# Shaping a minibinder against a DUF6894 protein

We began with a helical minibinder of 75 residues, which laid its first two helices and the loop between them against a DUF6894 domain-containing protein from Hyphomicrobiales. All the structures and binding effects described here came from computer prediction, and none from a laboratory measurement.

The target sequence: MPRYYFDVREGAQFTPDDEGLEFDSLDAAEHEAACAAAEIGRDWFPKGDSREVTIEVKNEHHQRVLTITVSLEISRVETAHLE

The starting binder: MSEQERVKEIIRNNAKLGVMSDVALRKVRSLLKEVAHDEEFKREARELLERMERRYIELVGESSEVFKRIFALVQ

The predicted pose of the binder on its target:
């Protein structure tokens, strides 16, 4: 079963994956990476400093085969003149 | 909120809501390495992690190798 590696980039923070995970196909590895990026956004962005995560997926030859980016942008609308 | 409480909240929410991917579980493991220093935190985190693993097994059918490494940090 092919092994894929999931490096995580959050701004200047880079966490390489030296363990990897086995998946039957690139489609399965893509699904895992997409789920992970969404979960990291859901759980970390609202209360953390990071607003963006990129997961870089590599094959056994350390070639990047896809990237997945999730980002959060919050814009508050100012109503200062109502005070 | 302390970093310990933030990590427990993430674990608690994921134990209720559904399975966390193995890649995201590795992020949890990384945070635990930084904050799992005292026995009270370790005990509380372990209880929450056990609930999360049970949920994972219910939905996936088996545990993940990432859980073994996580539990080593809170034993």
């Amino acid at each position: 079963m092919p092994r894929y590696y999931f490096d995580v980039r959050e701004g200047a923070q880079f966490t390489p994956d030296d363990e990897g995970l086995e998946f039957d196909s690139l489609d399965a590895a893509e699904h895992e990476a997409a789920c992970a990026a969404a979960e990291i956004g859901r759980d970390w962005f609202p209360k953390g400093d990071s607003r963006e995560v990129t997961i870089e997926v590599k094959n056994e030859h350390h070639q990047r085969v896809l990237t997945i980016t999730v980002s959060l942008e919050i814009s508050r609308v100012e109503t200062a003149h109502l005070e | 909120m302390s970093e310990q409480e933030r990590v427990k909240e993430i674990i608690r929410n994921n134990a209720k809501l559904g399975v966390m991917s193995d890649v995201a579980l590795r992020k949890v493991r990384s945070l635990l390495k930084e904050v799992a220093h005292d026995e009270e935190f370790k005990r509380e985190a372990r209880e929450l992690l056990e609930r999360m693993e049970r949920r994972y097994i219910e939905l996936v059918g088996e545990s993940s190798e990432v859980f073994k490494r996580i539990f080593a940090l809170v034993q």

On the binder's first helix, Ile10 rested against target Asp43 and Trp44, while Asn14 hydrogen-bonded to target Arg42 and Asp43. In the loop, Ser21 held target Glu39. The second helix set Val23 against target Phe6, Glu32 and Ala36, and its Arg26, Lys27 and Arg29 formed salt bridges with acidic target side chains.

## 1. Arg6Lys

The first trial swapped Arg6Lys in the binder, and predicted affinity held level. On the first helix, the arginine had only grazed target Trp44, Lys47 and Gly48, and the lysine merely brushed Lys47. The charge was conserved and little contact was at stake. The starting sequence remained the working design, the one on which the next swap was made.

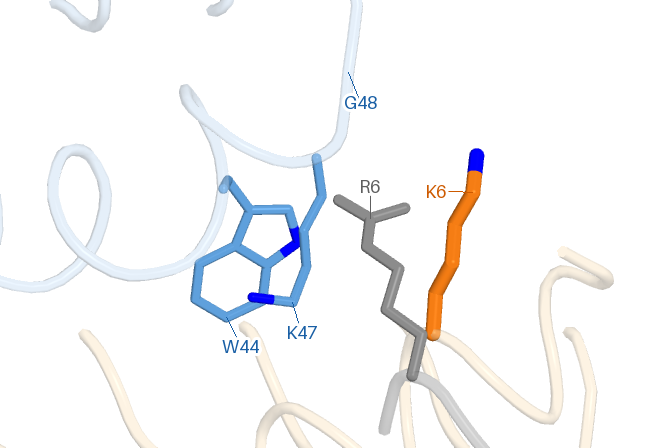
Arg6Lys beside target Trp44, Lys47 and Gly48, with the old side chain in gray, the new one in orange and target residues in blue. Only one of the repeated predictions is pictured each time, with dashes for its possible hydrogen bonds; a bond that most other predictions lack is treated as absent in the text.

## 2. Lys27Trp

With Lys27Trp, on the second helix, predicted affinity rose. The lysine had formed a salt bridge with target Glu10 and leaned on Ile40 and Trp44. The tryptophan spread across target Val8, Glu10, Thr15 and Ile40 and hydrogen-bonded to Glu10. Its broad ring probably covered this partly nonpolar surface, between the target's strands and helix, better than a slender charged chain could. Trp27 joined the working design.

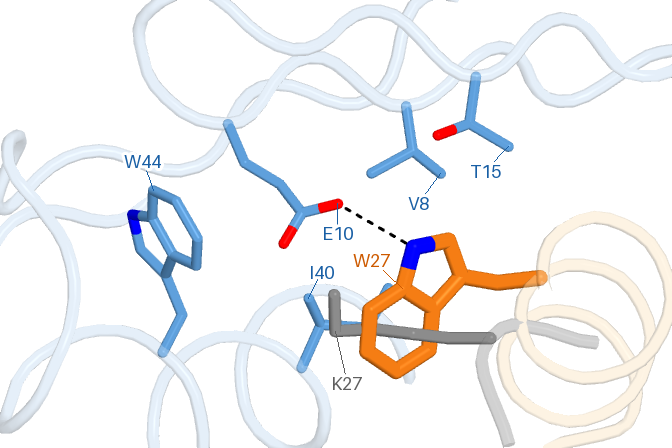
Lys27Trp among target Val8, Glu10, Thr15, Ile40 and Trp44.

## 3. Arg69His

Arg69His left predicted affinity about where it was. The arginine had reached from the fourth helix to pair with target Glu19, whereas the histidine found no lasting partner. That salt bridge seemed dispensable, perhaps because other binder arginines lay near the same glutamate. The working design kept Arg69.

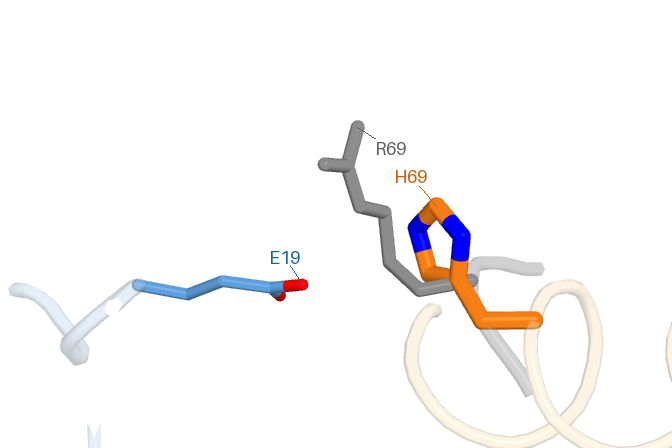
Arg69His near target Glu19.

## 4. Gly18Asn

Predicted affinity fell with the loop swap Gly18Asn. The glycine backbone had hydrogen-bonded to target Arg42, which the asparagine hardly reached, and neighboring binder Leu17 lost its contact with Arg42 too. Glycine adopts backbone shapes that most residues find costly, and the loop may have relied on that freedom. Gly18 stayed.

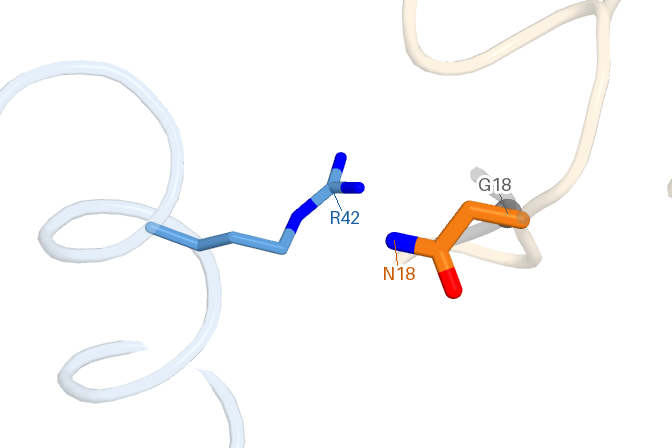
Gly18Asn next to target Arg42.

## 5. Asn14Phe

Next came Asn14Phe, and predicted affinity rose sharply. The asparagine's hydrogen bonds to target Arg42 and Asp43 gave way to a ring lying against target Glu39 and Ile40. Exposed hydrogen bonds compete with water and often earn little, so burying nonpolar surface on the target helix was plausibly the better bargain. Phe14 was carried forward alongside Trp27.

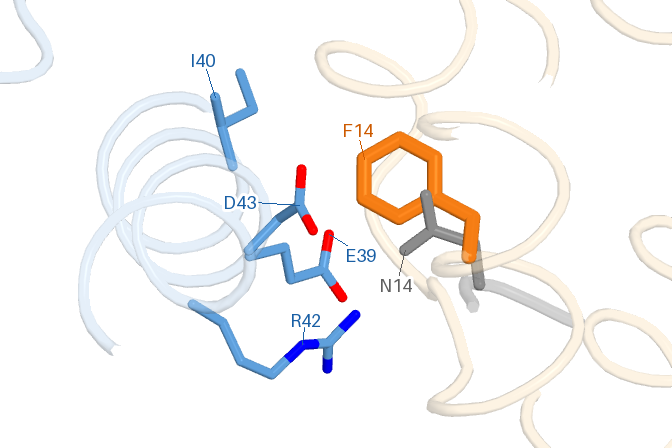
Asn14Phe with target Glu39, Ile40, Arg42 and Asp43.

## 6. Lys33Tyr and Val66Trp

This trial combined Lys33Tyr with Val66Trp, and predicted affinity fell steeply. Binder Lys33 had formed a salt bridge with target Asp18, while the tyrosine made no persistent contact. Binder Val66 had only skimmed target Leu21, and the tryptophan pressed against both Leu21 and Glu19. Added contact was thus no guarantee of improvement, although we could not divide the blame between the swaps. Neither was kept.

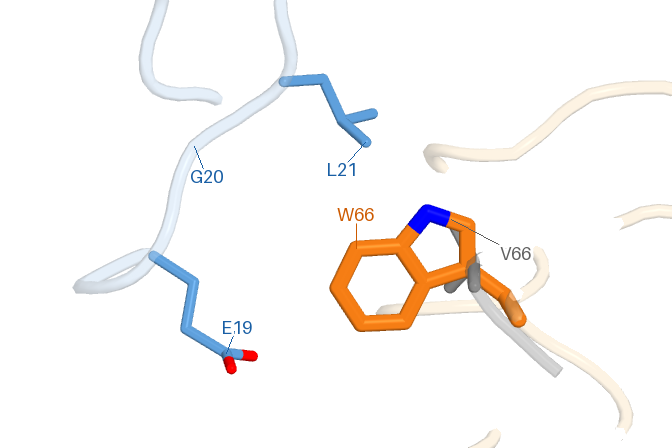
Val66Trp beside target Glu19, Gly20 and Leu21.

## 7. Ile10Asn and Phe14Arg

Together, Ile10Asn and Phe14Arg brought a large fall in predicted affinity. Binder Ile10 had by now no regular contact with the target, while Phe14 lay on target Glu39 and Ile40. The altered binder could not be placed reliably, so there were no new contacts to interpret. Making both nonpolar positions polar may have undermined this face of the first helix. The pair was dropped.

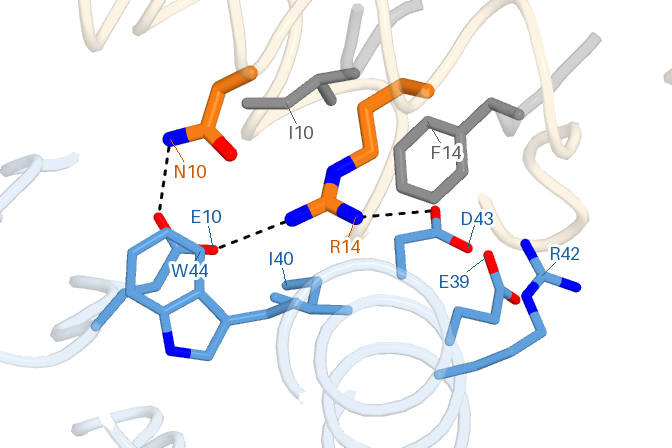
Ile10Asn and Phe14Arg with target Glu10, Glu39, Ile40, Arg42, Asp43 and Trp44.

## 8. Glu40Gly

Glu40Gly, on the binder's third helix, made no appreciable difference to predicted affinity. Neither residue engaged the target in a sustained way. Glycine tends to destabilize helices, but no such cost showed in this comparison, and the working design went unchanged.

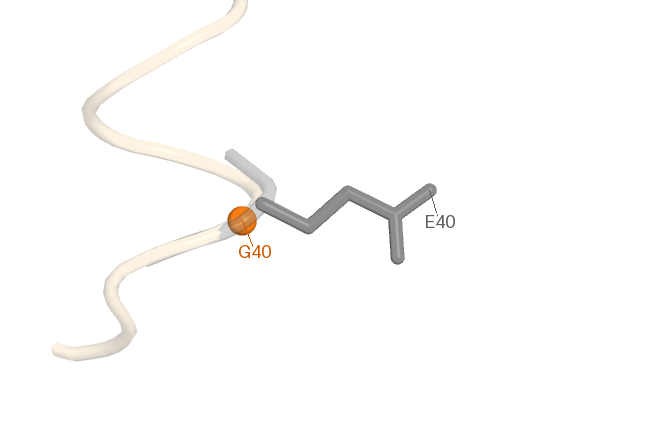
Glu40Gly in the binder, with no target residue near enough to draw.

## 9. Met20Glu

Back in the loop, predicted affinity fell a long way with Met20Glu. Both residues hydrogen-bonded through their backbone to target Glu39, so that contact did not explain the result. Elsewhere, binder Val23 lost touch with target Ala33, among other shifts. A negative charge may have been unwelcome near the acidic target helix, but that was only an inference. Met20 was retained.

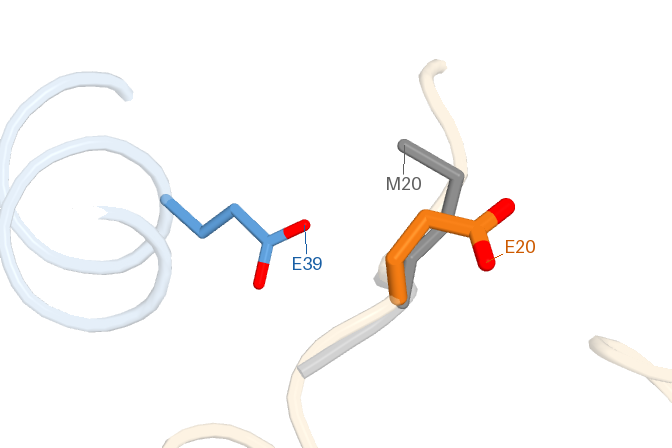
Met20Glu alongside target Glu39.

## 10. Glu9Asp

After Glu9Asp, predicted affinity was essentially unchanged. The glutamate on the first helix had made only glancing contact with target Lys47. The shorter aspartate formed a salt bridge with that lysine, but also sat near the negative charge of target Asp43. Attraction and repulsion may have canceled, and the swap was not adopted.

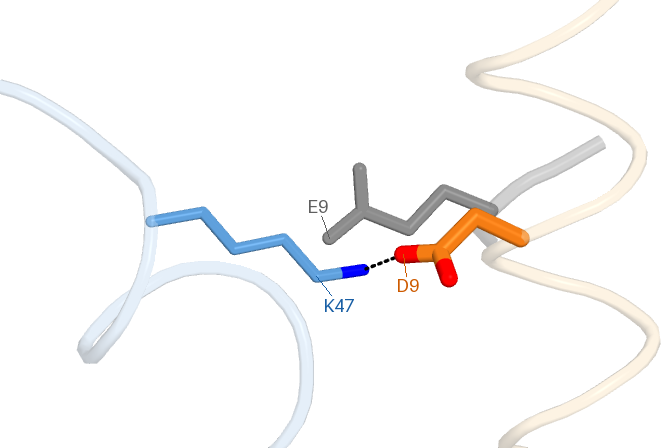
Glu9Asp near target Lys47.

## 11. Phe14Arg

Phe14Arg was then tried alone, and predicted affinity fell sharply. In place of the ring's packing against target Glu39 and Ile40, the arginine offered a hydrogen bond to the Glu39 backbone and a salt bridge to Asp43, while approaching the positive target Arg42. Asparagine and arginine had now both made polar contacts here and both fared far below phenylalanine, which suggested that nonpolar packing mattered most. Phe14 remained.

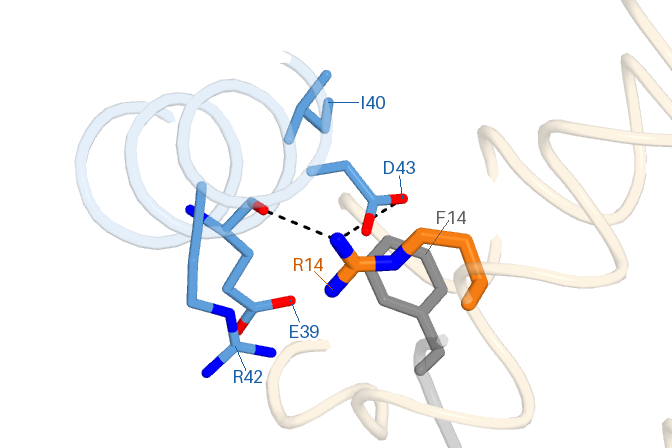
Phe14Arg among target Glu39, Ile40, Arg42 and Asp43.

## 12. Ser21Pro

A steep fall in predicted affinity followed Ser21Pro. The proline still sat against target Cys35 and Ala36, but the serine's backbone and side-chain hydrogen bonds to target Glu39 were gone. Proline has neither an amide hydrogen nor a hydroxyl to donate. Binder Gly18 and Met20 also lost their backbone bonds to the target, so the disturbance apparently ran along the loop. The working design kept Ser21.

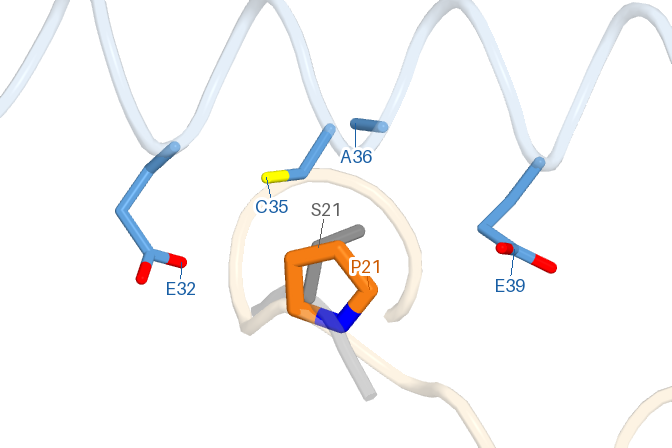
Ser21Pro with target Glu32, Cys35, Ala36 and Glu39.

## 13. Met20His and Arg26Lys

When Met20His came with Arg26Lys, predicted affinity fell. The histidine kept the backbone bond to target Glu39, added a side-chain bond to it and touched Cys35. The lysine preserved the arginine's contacts with target Glu19 and Leu21 and added a salt bridge to Asp17. However, the side chain of binder Ser21 left target Glu39 for Glu32. That rearrangement might have outweighed the gains, though neither swap was tested alone. Both were discarded.

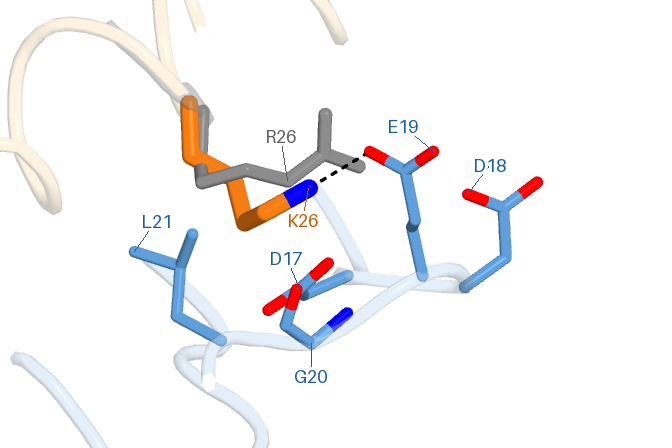
Arg26Lys beside target Asp17, Asp18, Glu19, Gly20 and Leu21.

## 14. Asn13His

With Asn13His, on the first helix, predicted affinity fell. The asparagine had both rested on target Asp43 and hydrogen-bonded to it, and the histidine kept only the packing. The ring probably could not put its donor where the smaller amide had. Asn13 stayed in place.

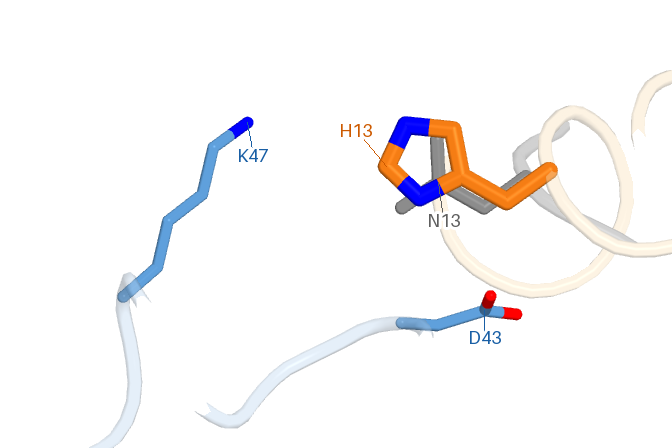
Asn13His near target Asp43 and Lys47.

## 15. Ala24Ile

Predicted affinity fell heavily with Ala24Ile. The alanine had nestled against target Ala36, and the isoleucine extended to Glu39 and Ile40 as well. Meanwhile, binder Phe14 and Val19 lost their packing on target Glu39, and binder Ser21 lost its side-chain bond to it. The branched residue seemed to crowd a spot with room for little more than a methyl group. Ala24 was kept.

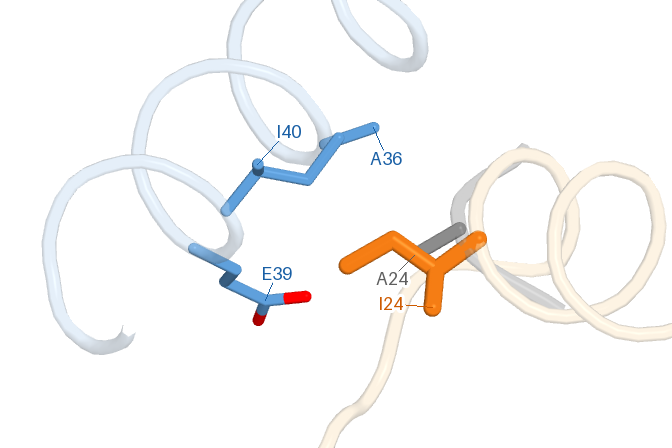
Ala24Ile against target Ala36, Glu39 and Ile40.

## 16. Arg29Pro

Arg29Pro produced a large fall in predicted affinity. The arginine had lain along target Glu19 in a salt bridge, while the proline held on to nothing in the target. Even binder Phe14 and Val19 lost contact with target Glu39. Proline interrupts helical hydrogen bonding, so a distorted second helix was a likely cause. The swap was set aside.

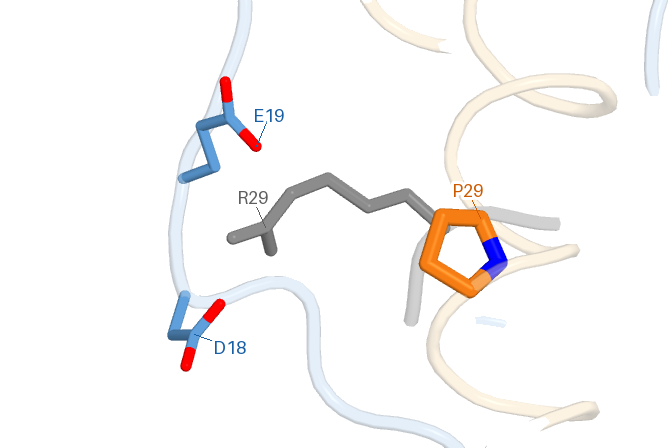
Arg29Pro near target Asp18 and Glu19.

## 17. Arg26Asn and Arg29Tyr

This trial paired Arg26Asn with Arg29Tyr, and predicted affinity rose. Both arginines had formed salt bridges with target Glu19. Now the asparagine hydrogen-bonded to target Asp17 and maintained contact with Leu21, while the tyrosine lay against Glu19, as did binder Arg69. Thinning a cluster of positive charges around the same glutamate may have helped, but the credit belonged to the pair. Both swaps entered the working design.

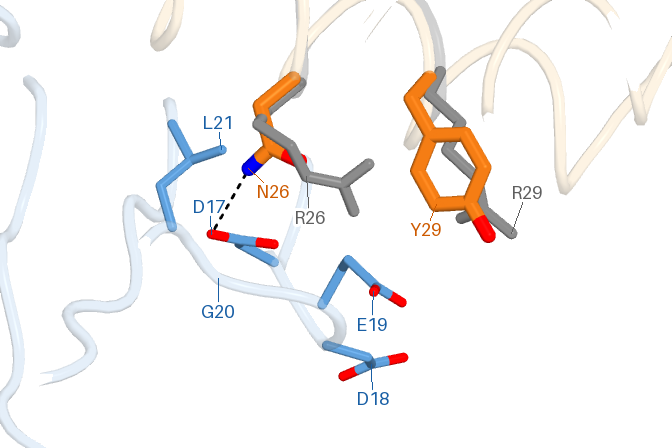
Arg26Asn and Arg29Tyr with target Asp17, Asp18, Glu19, Gly20 and Leu21.

## 18. Gly18Val and Trp27Tyr

With Gly18Val and Trp27Tyr together, predicted affinity fell sharply. The tyrosine covered the same target residues as the tryptophan and hydrogen-bonded to Glu10. The valine lost the glycine's backbone bond to target Arg42, and binder Phe14, Val19 and Met20 lost contacts with target Glu39. This pointed toward the loop, in keeping with Gly18Asn, although a cost from the smaller ring could not be excluded. Neither swap was retained.

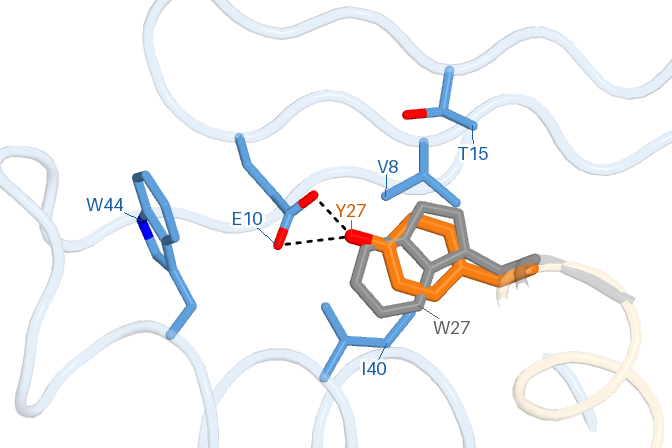
Trp27Tyr among target Val8, Glu10, Thr15, Ile40 and Trp44.

## The resulting design and what this target wanted

The best design overall came from trial 17. It carried Asn14Phe, Arg26Asn, Lys27Trp and Arg29Tyr, its interface was modelled with confidence, and its predicted affinity stood far above that of the starting binder.

Its sequence: MSEQERVKEIIRNFAKLGVMSDVALNWVYSLLKEVAHDEEFKREARELLERMERRYIELVGESSEVFKRIFALVQ

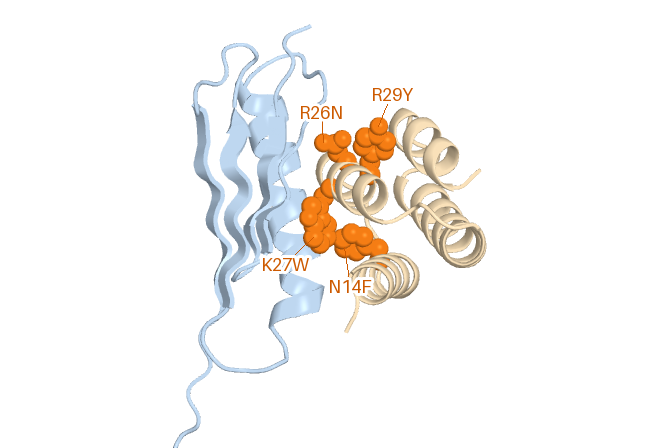
The whole final complex, with the target in pale blue, the binder in pale orange and the side chains that differ from the start as orange spheres.

The predictions favored aromatic side chains at two binder positions: phenylalanine at 14, against the target helix around Glu39, and tryptophan at 27, across target Val8, Glu10, Thr15 and Ile40. Nearby, binder Val23 supplied nonpolar contact with target Phe6 and Phe23, and position 24 did better small, facing target Ala36.

They also favored particular hydrogen bonds. In the binder's loop, that meant glycine at 18 for target Arg42 and serine at 21 for target Glu39, with methionine retained at 20. Asparagine was preferred at 13, beside target Asp43. Along the target's acidic loop, binder Asn26 and Tyr29 together outperformed two arginines.

What the predictions discouraged was arginine at binder position 14, a larger residue at 18, glutamate at 20, bulk at 24 and proline at 21 or 29. Acidic as this target was, a new salt bridge never accompanied a rise in predicted affinity. The favored binder offered well-fitted aromatic surface and left its loop's hydrogen bonds undisturbed.